The target is a CFEM domain-containing protein from Opisthokonta.

Target sequence: MKLTTLLAVTLATLAASQTINDVPKCAIPCLDDAIKSKTSCDVKDYKCVCKKENFRKVQGAATACVVQKCGSDVALQQVLPATRKLCAAQ

Starting nanobody binder, numbered sequentially along the chain: QVQLQESGGGLVQPGGSLRLSCIASGRIDDDSNIGWFRQVPGKERTFVSGINWEDGSAYYVNSVKGRFTISRDRAKNTVYLQMNSLKPEDTAVYYCAAFEELLKFTYWGQGTQVTVSS

A model of the two together, with the target as the first chain:
Amino acid sequence: MKLTTLLAVTLATLAASQTINDVPKCAIPCLDDAIKSKTSCDVKDYKCVCKKENFRKVQGAATACVVQKCGSDVALQQVLPATRKLCAAQ
Amino acid sequence: QVQLQESGGGLVQPGGSLRLSCIASGRIDDDSNIGWFRQVPGKERTFVSGINWEDGSAYYVNSVKGRFTISRDRAKNTVYLQMNSLKPEDTAVYYCAAFEELLKFTYWGQGTQVTVSS
Repeated sequence: MKLTTLLAVTLATLAASQTINDVPKCAIPCLDDAIKSKTSCDVKDYKCVCKKENFRKVQGAATACVVQKCGSDVALQQVLPATRKLCAAQ
Repeated sequence: QVQLQESGGGLVQPGGSLRLSCIASGRIDDDSNIGWFRQVPGKERTFVSGINWEDGSAYYVNSVKGRFTISRDRAKNTVYLQMNSLKPEDTAVYYCAAFEELLKFTYWGQGTQVTVSS
């Protein structure tokens, strides 16, 4: 078995960990609450959360909170790109 | 797909009031947010206010809190922006927009001019 297989798995795991850390901390409680209220996903189960139906519901429910906690500029320029990147990694 | 049309803009004196309307044609999903943005010539479009279509949760940029009130009438497929205590710095073209992703604006109206001048 080649070392290249282990390296590929390790790199993918590290990339997924870094994408959640890119989400501004002010938005995390808003997203966690929306996940709990609008989906049956565990709040850390991003494969579940990032399914199209679940993600739409989470975004719809979280928006007011994210704007209030982060401001509209941070929501648009940081939260939105970070959450898209997180879900693309799933 | 939803199409949006704004109305209610005009010329008012400082301290005056206007009520903007945004009528949607087509279906608005319950998990959608509808909101208002404004643009001054030569500047980027900026967020003013938004409302969650399902539960009516309203939110505002700080500069308009206490002066502007957003509301929706689900039966008429309409969102309103009541603008009180208007100031010259509120002068802009006001756009209605629908959000399908976190503040990503998918559908936009044509805009309505608001002018606050002595």

All structures and effects on binding are computed predictions, presumably reasonable but not measured.

## Mutant 1: S57Y and L103E

With S57Y in CDR2 and L103E in CDR3, the modelled interface deteriorates. Originally, binder Ser57 grazes target Ala64, while Leu103 rests against the target's largely nonpolar Thr63, Val67, Ala75 and Leu76. The mutant cannot be docked reliably, and this pairing cannot separate the two effects. The starting sequence remains the working design.

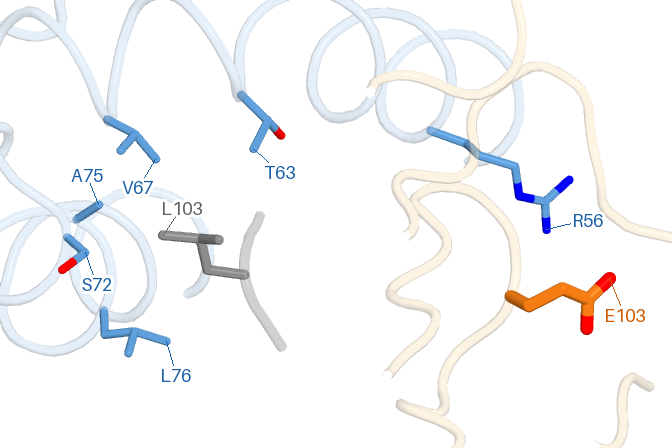
L103E overlaid on the earlier pose near target Thr63, Val67, Ala75 and Leu76, with the old side chain gray, the new one orange and target residues blue. Throughout, dashed lines are the polar contacts of just the one model drawn; the text counts only contacts that most of the models share.

## Mutant 2: L103E

L103E alone is far inferior by the score. Again no dependable binding position emerges. Putting glutamate against the patch that leucine covers would strip water from a charged group without supplying a partner, which probably explains the loss. Leu103 stays.

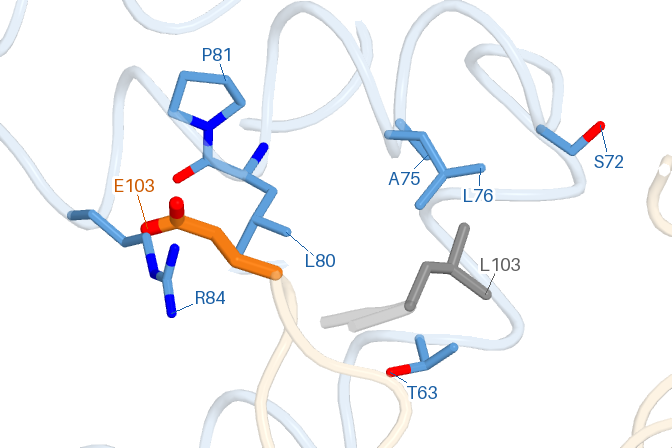
L103E superimposed on the earlier pose, near target Thr63, Ala75 and Leu76.

## Mutant 3: N52R and S57Y

Combining N52R and S57Y in CDR2 improves the modelled interface. Binder Asn52 hydrogen-bonds to the backbone of target Gly60, whereas the longer Arg52 reaches that of Ala61. Tyr57 lies against target Ala64, which serine only brushes, and binder Asp31 gains contact with target Lys57.

Small helical residues leave room for larger side chains to approach, which may favor both mutations. Their shares are unresolved, and both enter the working design.

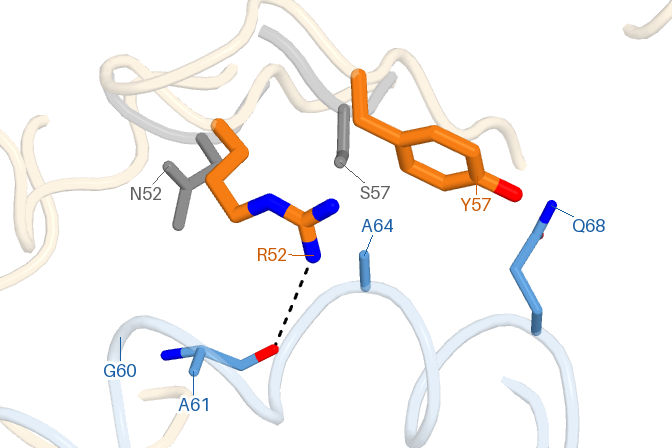
N52R and S57Y with target Gly60, Ala61, Ala64 and Gln68.

## Mutant 4: Y59W and L103Y

Y59W with L103Y is far inferior by the score. In the working design, CDR2 Tyr59 covers target Thr63, Ala64, Val67 and Gln68, and Leu103 shares Thr63 and Val67. The mutant has no trustworthy placement. Two enlarged side chains may crowd the same helix face, and neither is kept.

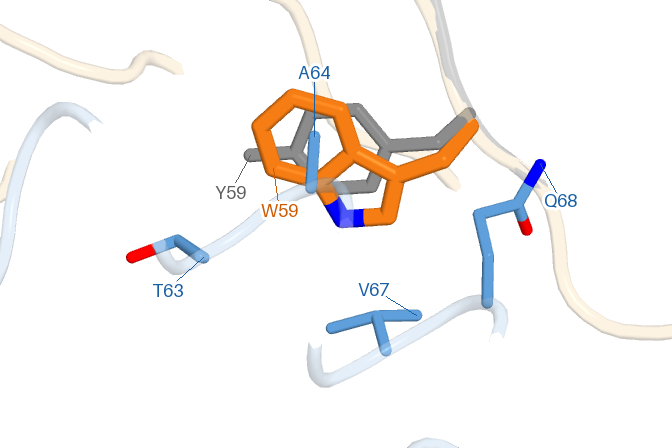
Y59W overlaid on the earlier pose beside target Thr63, Ala64, Val67 and Gln68.

## Mutant 5: K104G

The CDR3 mutation K104G improves the modelled interface. Binder Lys104 contacts target Leu80 but holds a positive charge near target Arg84. Glycine only skims Leu76 and Leu80, while binder Tyr57 gains packing and a hydrogen bond with target Gln68. Relief of charge repulsion is a plausible cause, perhaps aided by a more flexible loop. Gly104 joins the working design.

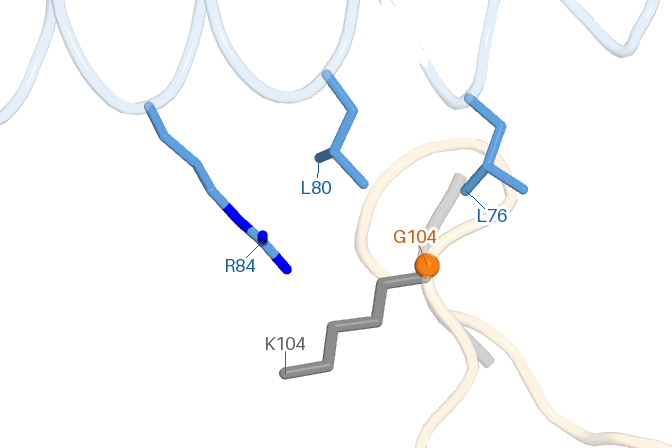
K104G with target Leu76, Leu80 and Arg84.

## Mutant 6: N33T and Y57N

With N33T and Y57N, the modelled interface deteriorates sharply. Beforehand, CDR1 Asn33 hydrogen-bonds to the backbone of target Gly60 and touches Thr63, while Tyr57 engages Ala64 and Gln68. Afterwards, the binder's position is uncertain. Both replacements can form hydrogen bonds but may lack the necessary reach. Both are discarded.

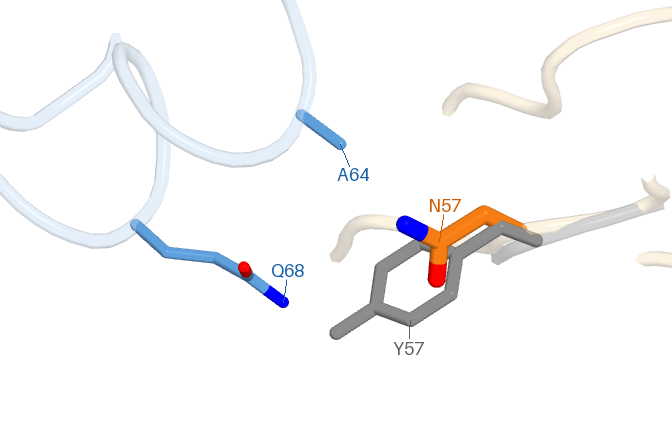
Y57N on the earlier pose, beside target Ala64 and Gln68.

## Mutant 7: L103E

L103E, now in the Gly104 background, is far inferior by the score. Leucine contacts target Val67, Ser72 and Leu76, but glutamate only grazes Leu80 and Arg84 as the binder repositions. Binder Glu101 loses its salt bridge to Arg84. New contacts from binder Leu102 to target Phe55 and from Phe105 to Leu76 apparently cannot compensate, so leucine is retained.

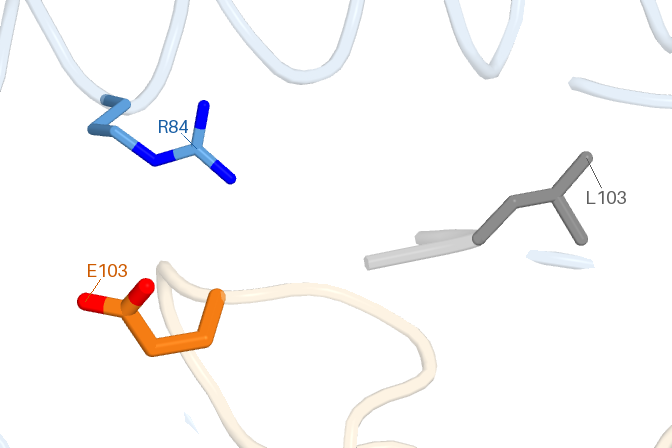
L103E near target Arg84, with the old binder laid onto the new pose.

## Mutant 8: L103F

The modelled interface deteriorates greatly with L103F. The ring meets target Thr63 and Leu80 in place of Val67, Ser72 and Leu76. Binder Glu101 loses target Gln59 and its Arg84 salt bridge, and Leu102 loses Val79. Hydrophobicity alone seems insufficient here, with leucine's shape also mattering. The mutation is dropped.

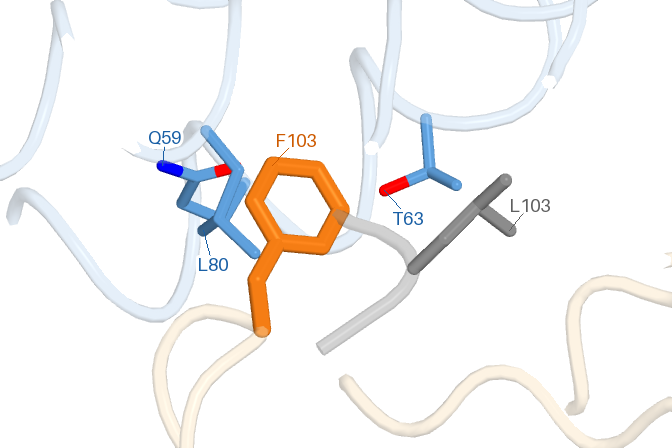
L103F with target Gln59, Thr63 and Leu80, the old binder superimposed on the new pose.

## Mutant 9: D29S, L102V and L103I

Together, D29S, L102V and L103I are inferior by the score. Binder position 29, in CDR1, loses its faint contact with target Arg56. Leu102 contacts target Gln59, Thr63, Val79 and Leu80, whereas Val102 meets Phe55, and Ile103 leaves leucine's patch to skim Leu80 and Arg84.

The binder moves, breaking the Glu101 salt bridge. Side chains that branch close to the backbone may suit this loop poorly, though no mutation is isolated. None is kept.

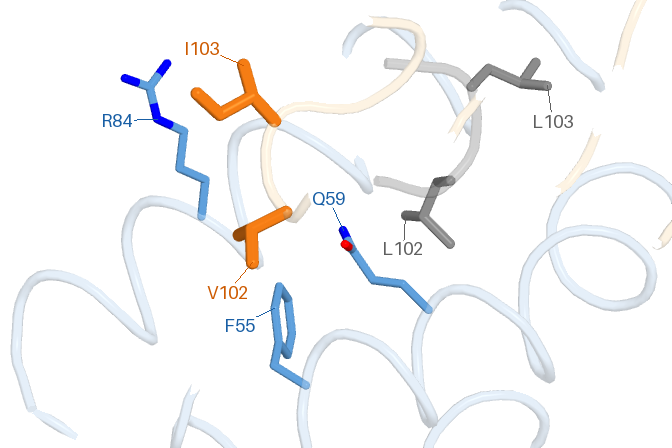
L102V and L103I near target Phe55, Gln59 and Arg84, with the old binder laid onto the new pose.

## Mutant 10: F99M

F99M in CDR3 leaves the score essentially level. Flexible methionine keeps phenylalanine's contact with target Thr63 and adds Gln59. The binder resettles, bringing its Phe37 and Phe105 against target Leu76 and its Leu102 against Phe55. However, Glu101 loses Gln59 and Arg84, and Tyr57 loses its packing with Gln68. Gains and losses appear to cancel, and the working design keeps Phe99.

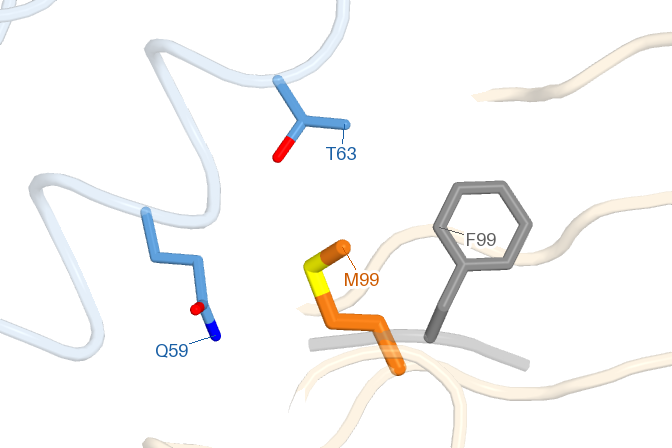
F99M beside target Gln59 and Thr63.

## Mutant 11: R52M

R52M is far inferior by the score. Binder Arg52 donates a hydrogen bond to the backbone of target Ala61, and with methionine no reliable complex is predicted. Methionine is also long but has no side-chain donor, suggesting that arginine's polar tip matters. Arg52 stays.

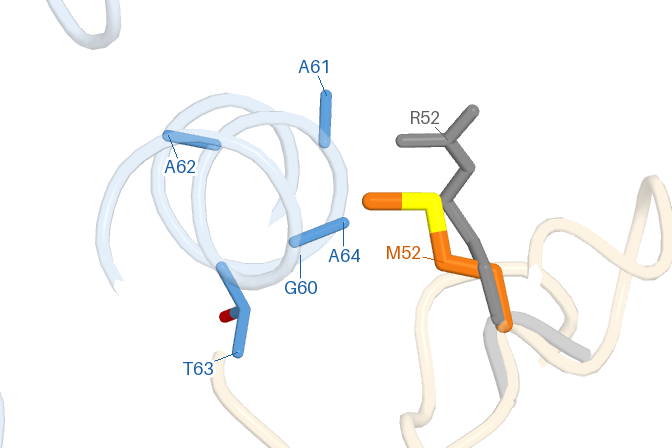
R52M overlaid on the earlier pose along target Gly60 to Ala64.

## Mutant 12: Y59F and G104L

Under Y59F and G104L, the modelled interface deteriorates. Binder Phe59 keeps target Thr63, Ala64 and Val67 but loses Gln68, while Leu104 contacts target Leu80 more fully than glycine does. Losing either the tyrosine hydroxyl or glycine's flexibility could outweigh that gain. The working design is unchanged.

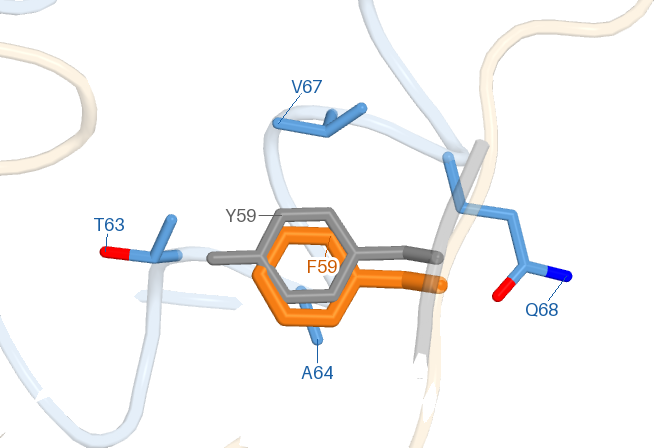
Y59F with target Thr63, Ala64, Val67 and Gln68.

## Mutant 13: D29S, I34M and F99M

The combination of D29S, I34M and F99M is superior by the score. Binder Ser29 grazes target Arg56 as aspartate did, and CDR1 position 34 has no lasting target contact before or after. Met99 again reaches Gln59 as well as Thr63. As the binder shifts, its framework Phe37 meets target Leu76, and Glu101 trades its salt bridge with Arg84 for one with Arg56.

Since F99M alone is neutral, one or both CDR1 mutations probably help indirectly, though their own contacts do not show how. All three enter the working design.

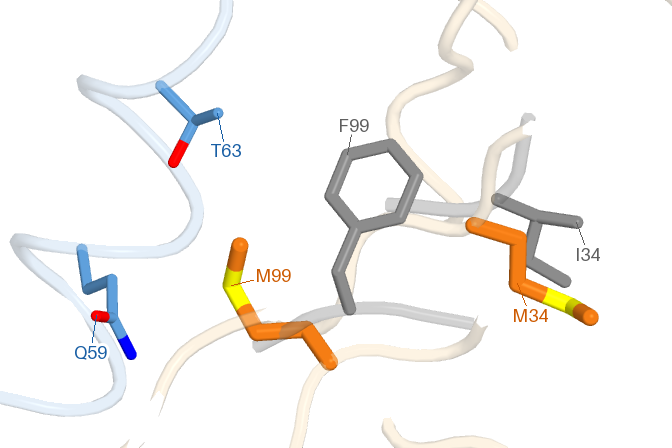
F99M and I34M, with target Gln59 and Thr63.

## Mutant 14: M99D and L103F

M99D with L103F makes the modelled interface deteriorate severely. Binder Asp99 keeps only a trace of methionine's contact with target Thr63. Leu103 now lies against target Arg84 and hydrogen-bonds to it through its backbone, whereas Phe103 merely brushes Gln59 and Leu80. Binder Asp31 and Glu101 both lose their salt bridges to Arg56. Either mutation could be unsettling CDR3, and both are dropped.

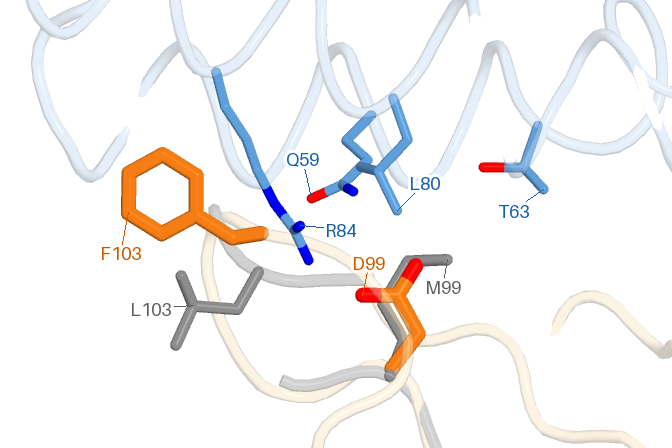
L103F and M99D with target Gln59, Thr63, Leu80 and Arg84.

## Mutant 15: E54D

E54D in CDR2 is far inferior by the score. Binder Glu54 forms a salt bridge with target Lys38, which aspartate hardly reaches. The charge is the same but the side chain is one methylene shorter, so distance is the likely problem. Glu54 is retained.

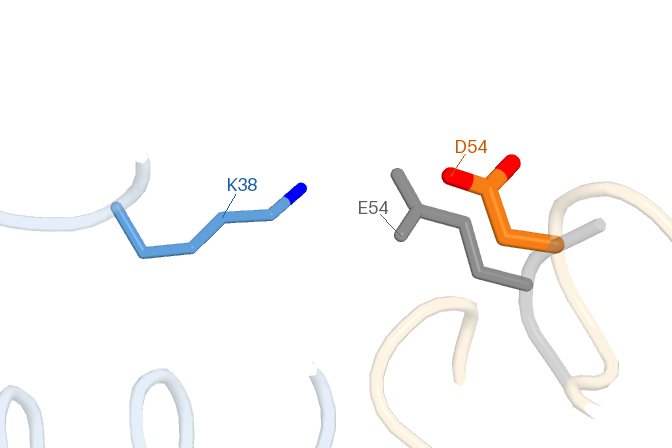
E54D beside target Lys38.

## Mutant 16: D31N

With D31N in CDR1, the modelled interface deteriorates. Asparagine preserves the contacts of binder Asp31 with target Arg56 and Lys57 but loses the salt bridge to Arg56. Because the two side chains are similar in size, the comparison points to the value of negative charge here. Asp31 stays.

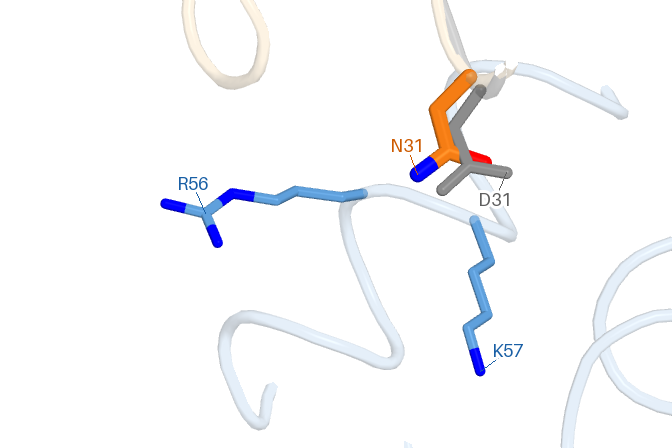
D31N with target Arg56 and Lys57.

## Mutant 17: S32A and L103E

S32A paired with L103E is far inferior by the score. CDR1 Ser32 has no persistent target contact, while Leu103 engages target Arg84. Although glutamate might seem a natural partner for arginine, the mutant cannot be placed dependably. The earlier single mutants make L103E the likelier cause, and neither mutation is kept.

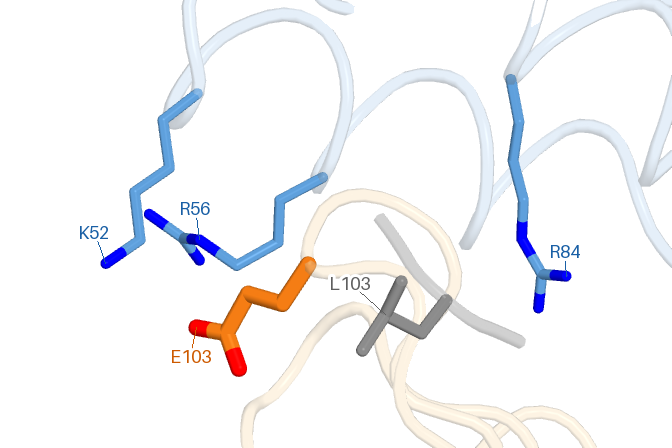
L103E laid onto the earlier pose, with target Lys52, Arg56 and Arg84.

## Mutant 18: N33T and Y59W

The modelled interface deteriorates markedly with N33T and Y59W. Binder Asn33 otherwise bonds to the target Gly60 backbone, and Tyr59 covers Thr63, Ala64 and Val67. No credible docking remains. Lost reach or excess bulk could be responsible, but neither mutation is tested alone. Both are set aside.

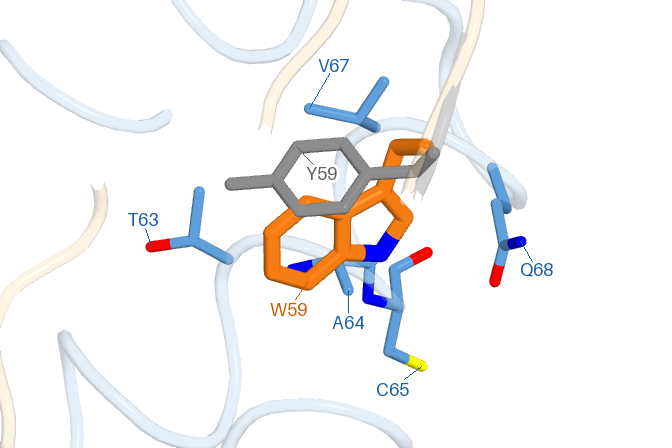
Y59W superimposed on the earlier pose near target Thr63, Ala64, Val67 and Gln68.

## Mutant 19: R52N, Y57A and T106F

R52N, Y57A and T106F together are far inferior by the score. Binder Asn52 and Ala57 lose steady contact with the target, giving up the hydrogen bonds to Ala61 and Gln68. CDR3 Phe106 reaches target Leu76 and Leu80, unlike threonine, but the binder moves and its Phe37 leaves Leu76. The added ring apparently cannot replace the CDR2 contacts, and the working design stands.

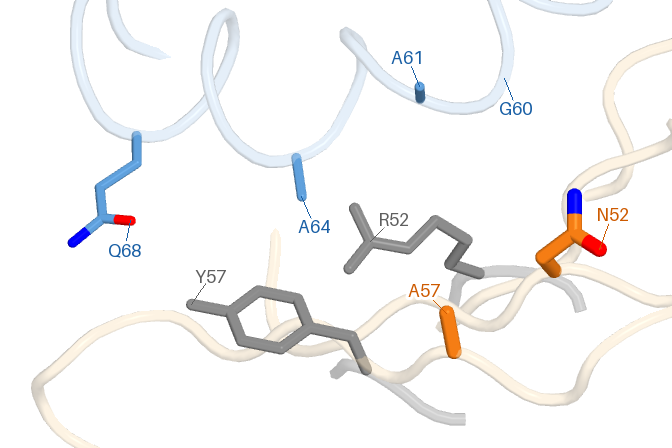
R52N and Y57A with target Gly60, Ala61, Ala64 and Gln68.

## What the predictions favor

The best design is mutant 13, carrying D29S, I34M, N52R, S57Y, F99M and K104G. It is far superior to the start by the score, and its interface is predicted with confidence.

Final sequence: QVQLQESGGGLVQPGGSLRLSCIASGRISDDSNMGWFRQVPGKERTFVSGIRWEDGYAYYVNSVKGRFTISRDRAKNTVYLQMNSLKPEDTAVYYCAAMEELLGFTYWGQGTQVTVSS

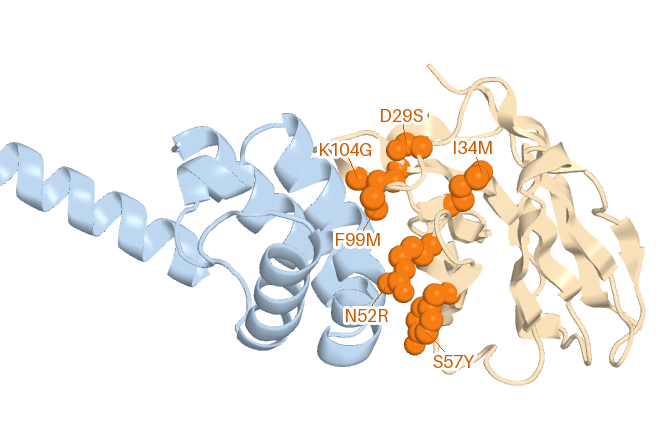
The final complex, with the target pale blue, the binder pale orange and side chains that differ from the start as orange spheres.

The predictions favor acidic side chains facing the target's basic residues: binder Asp31 for Arg56, the longer Glu54 for Lys38, and Glu101 for Lys52 and Arg56. Along the target helix from Gln59 to Gln68, they favor hydrogen bonds to the backbone from binder Asn33 and Arg52, tyrosines at 57 and 59, and a nonpolar side chain at 99.

Hydrophobic contacts complete the modelled interface, with binder Phe37, Phe47 and Phe105 around target Leu76, and Leu102 against Phe55. Binder position 103 favors leucine, which ends up beside target Arg84, and position 104 favors glycine over lysine.

The changes to avoid are glutamate or phenylalanine at 103, positive charge at 104, shortening Glu54, neutralizing Asp31 and removing the polar tip of Arg52. Threonine at 33, tryptophan at 59 and small residues at 57 also look unfavorable, although that evidence comes only from combined mutations.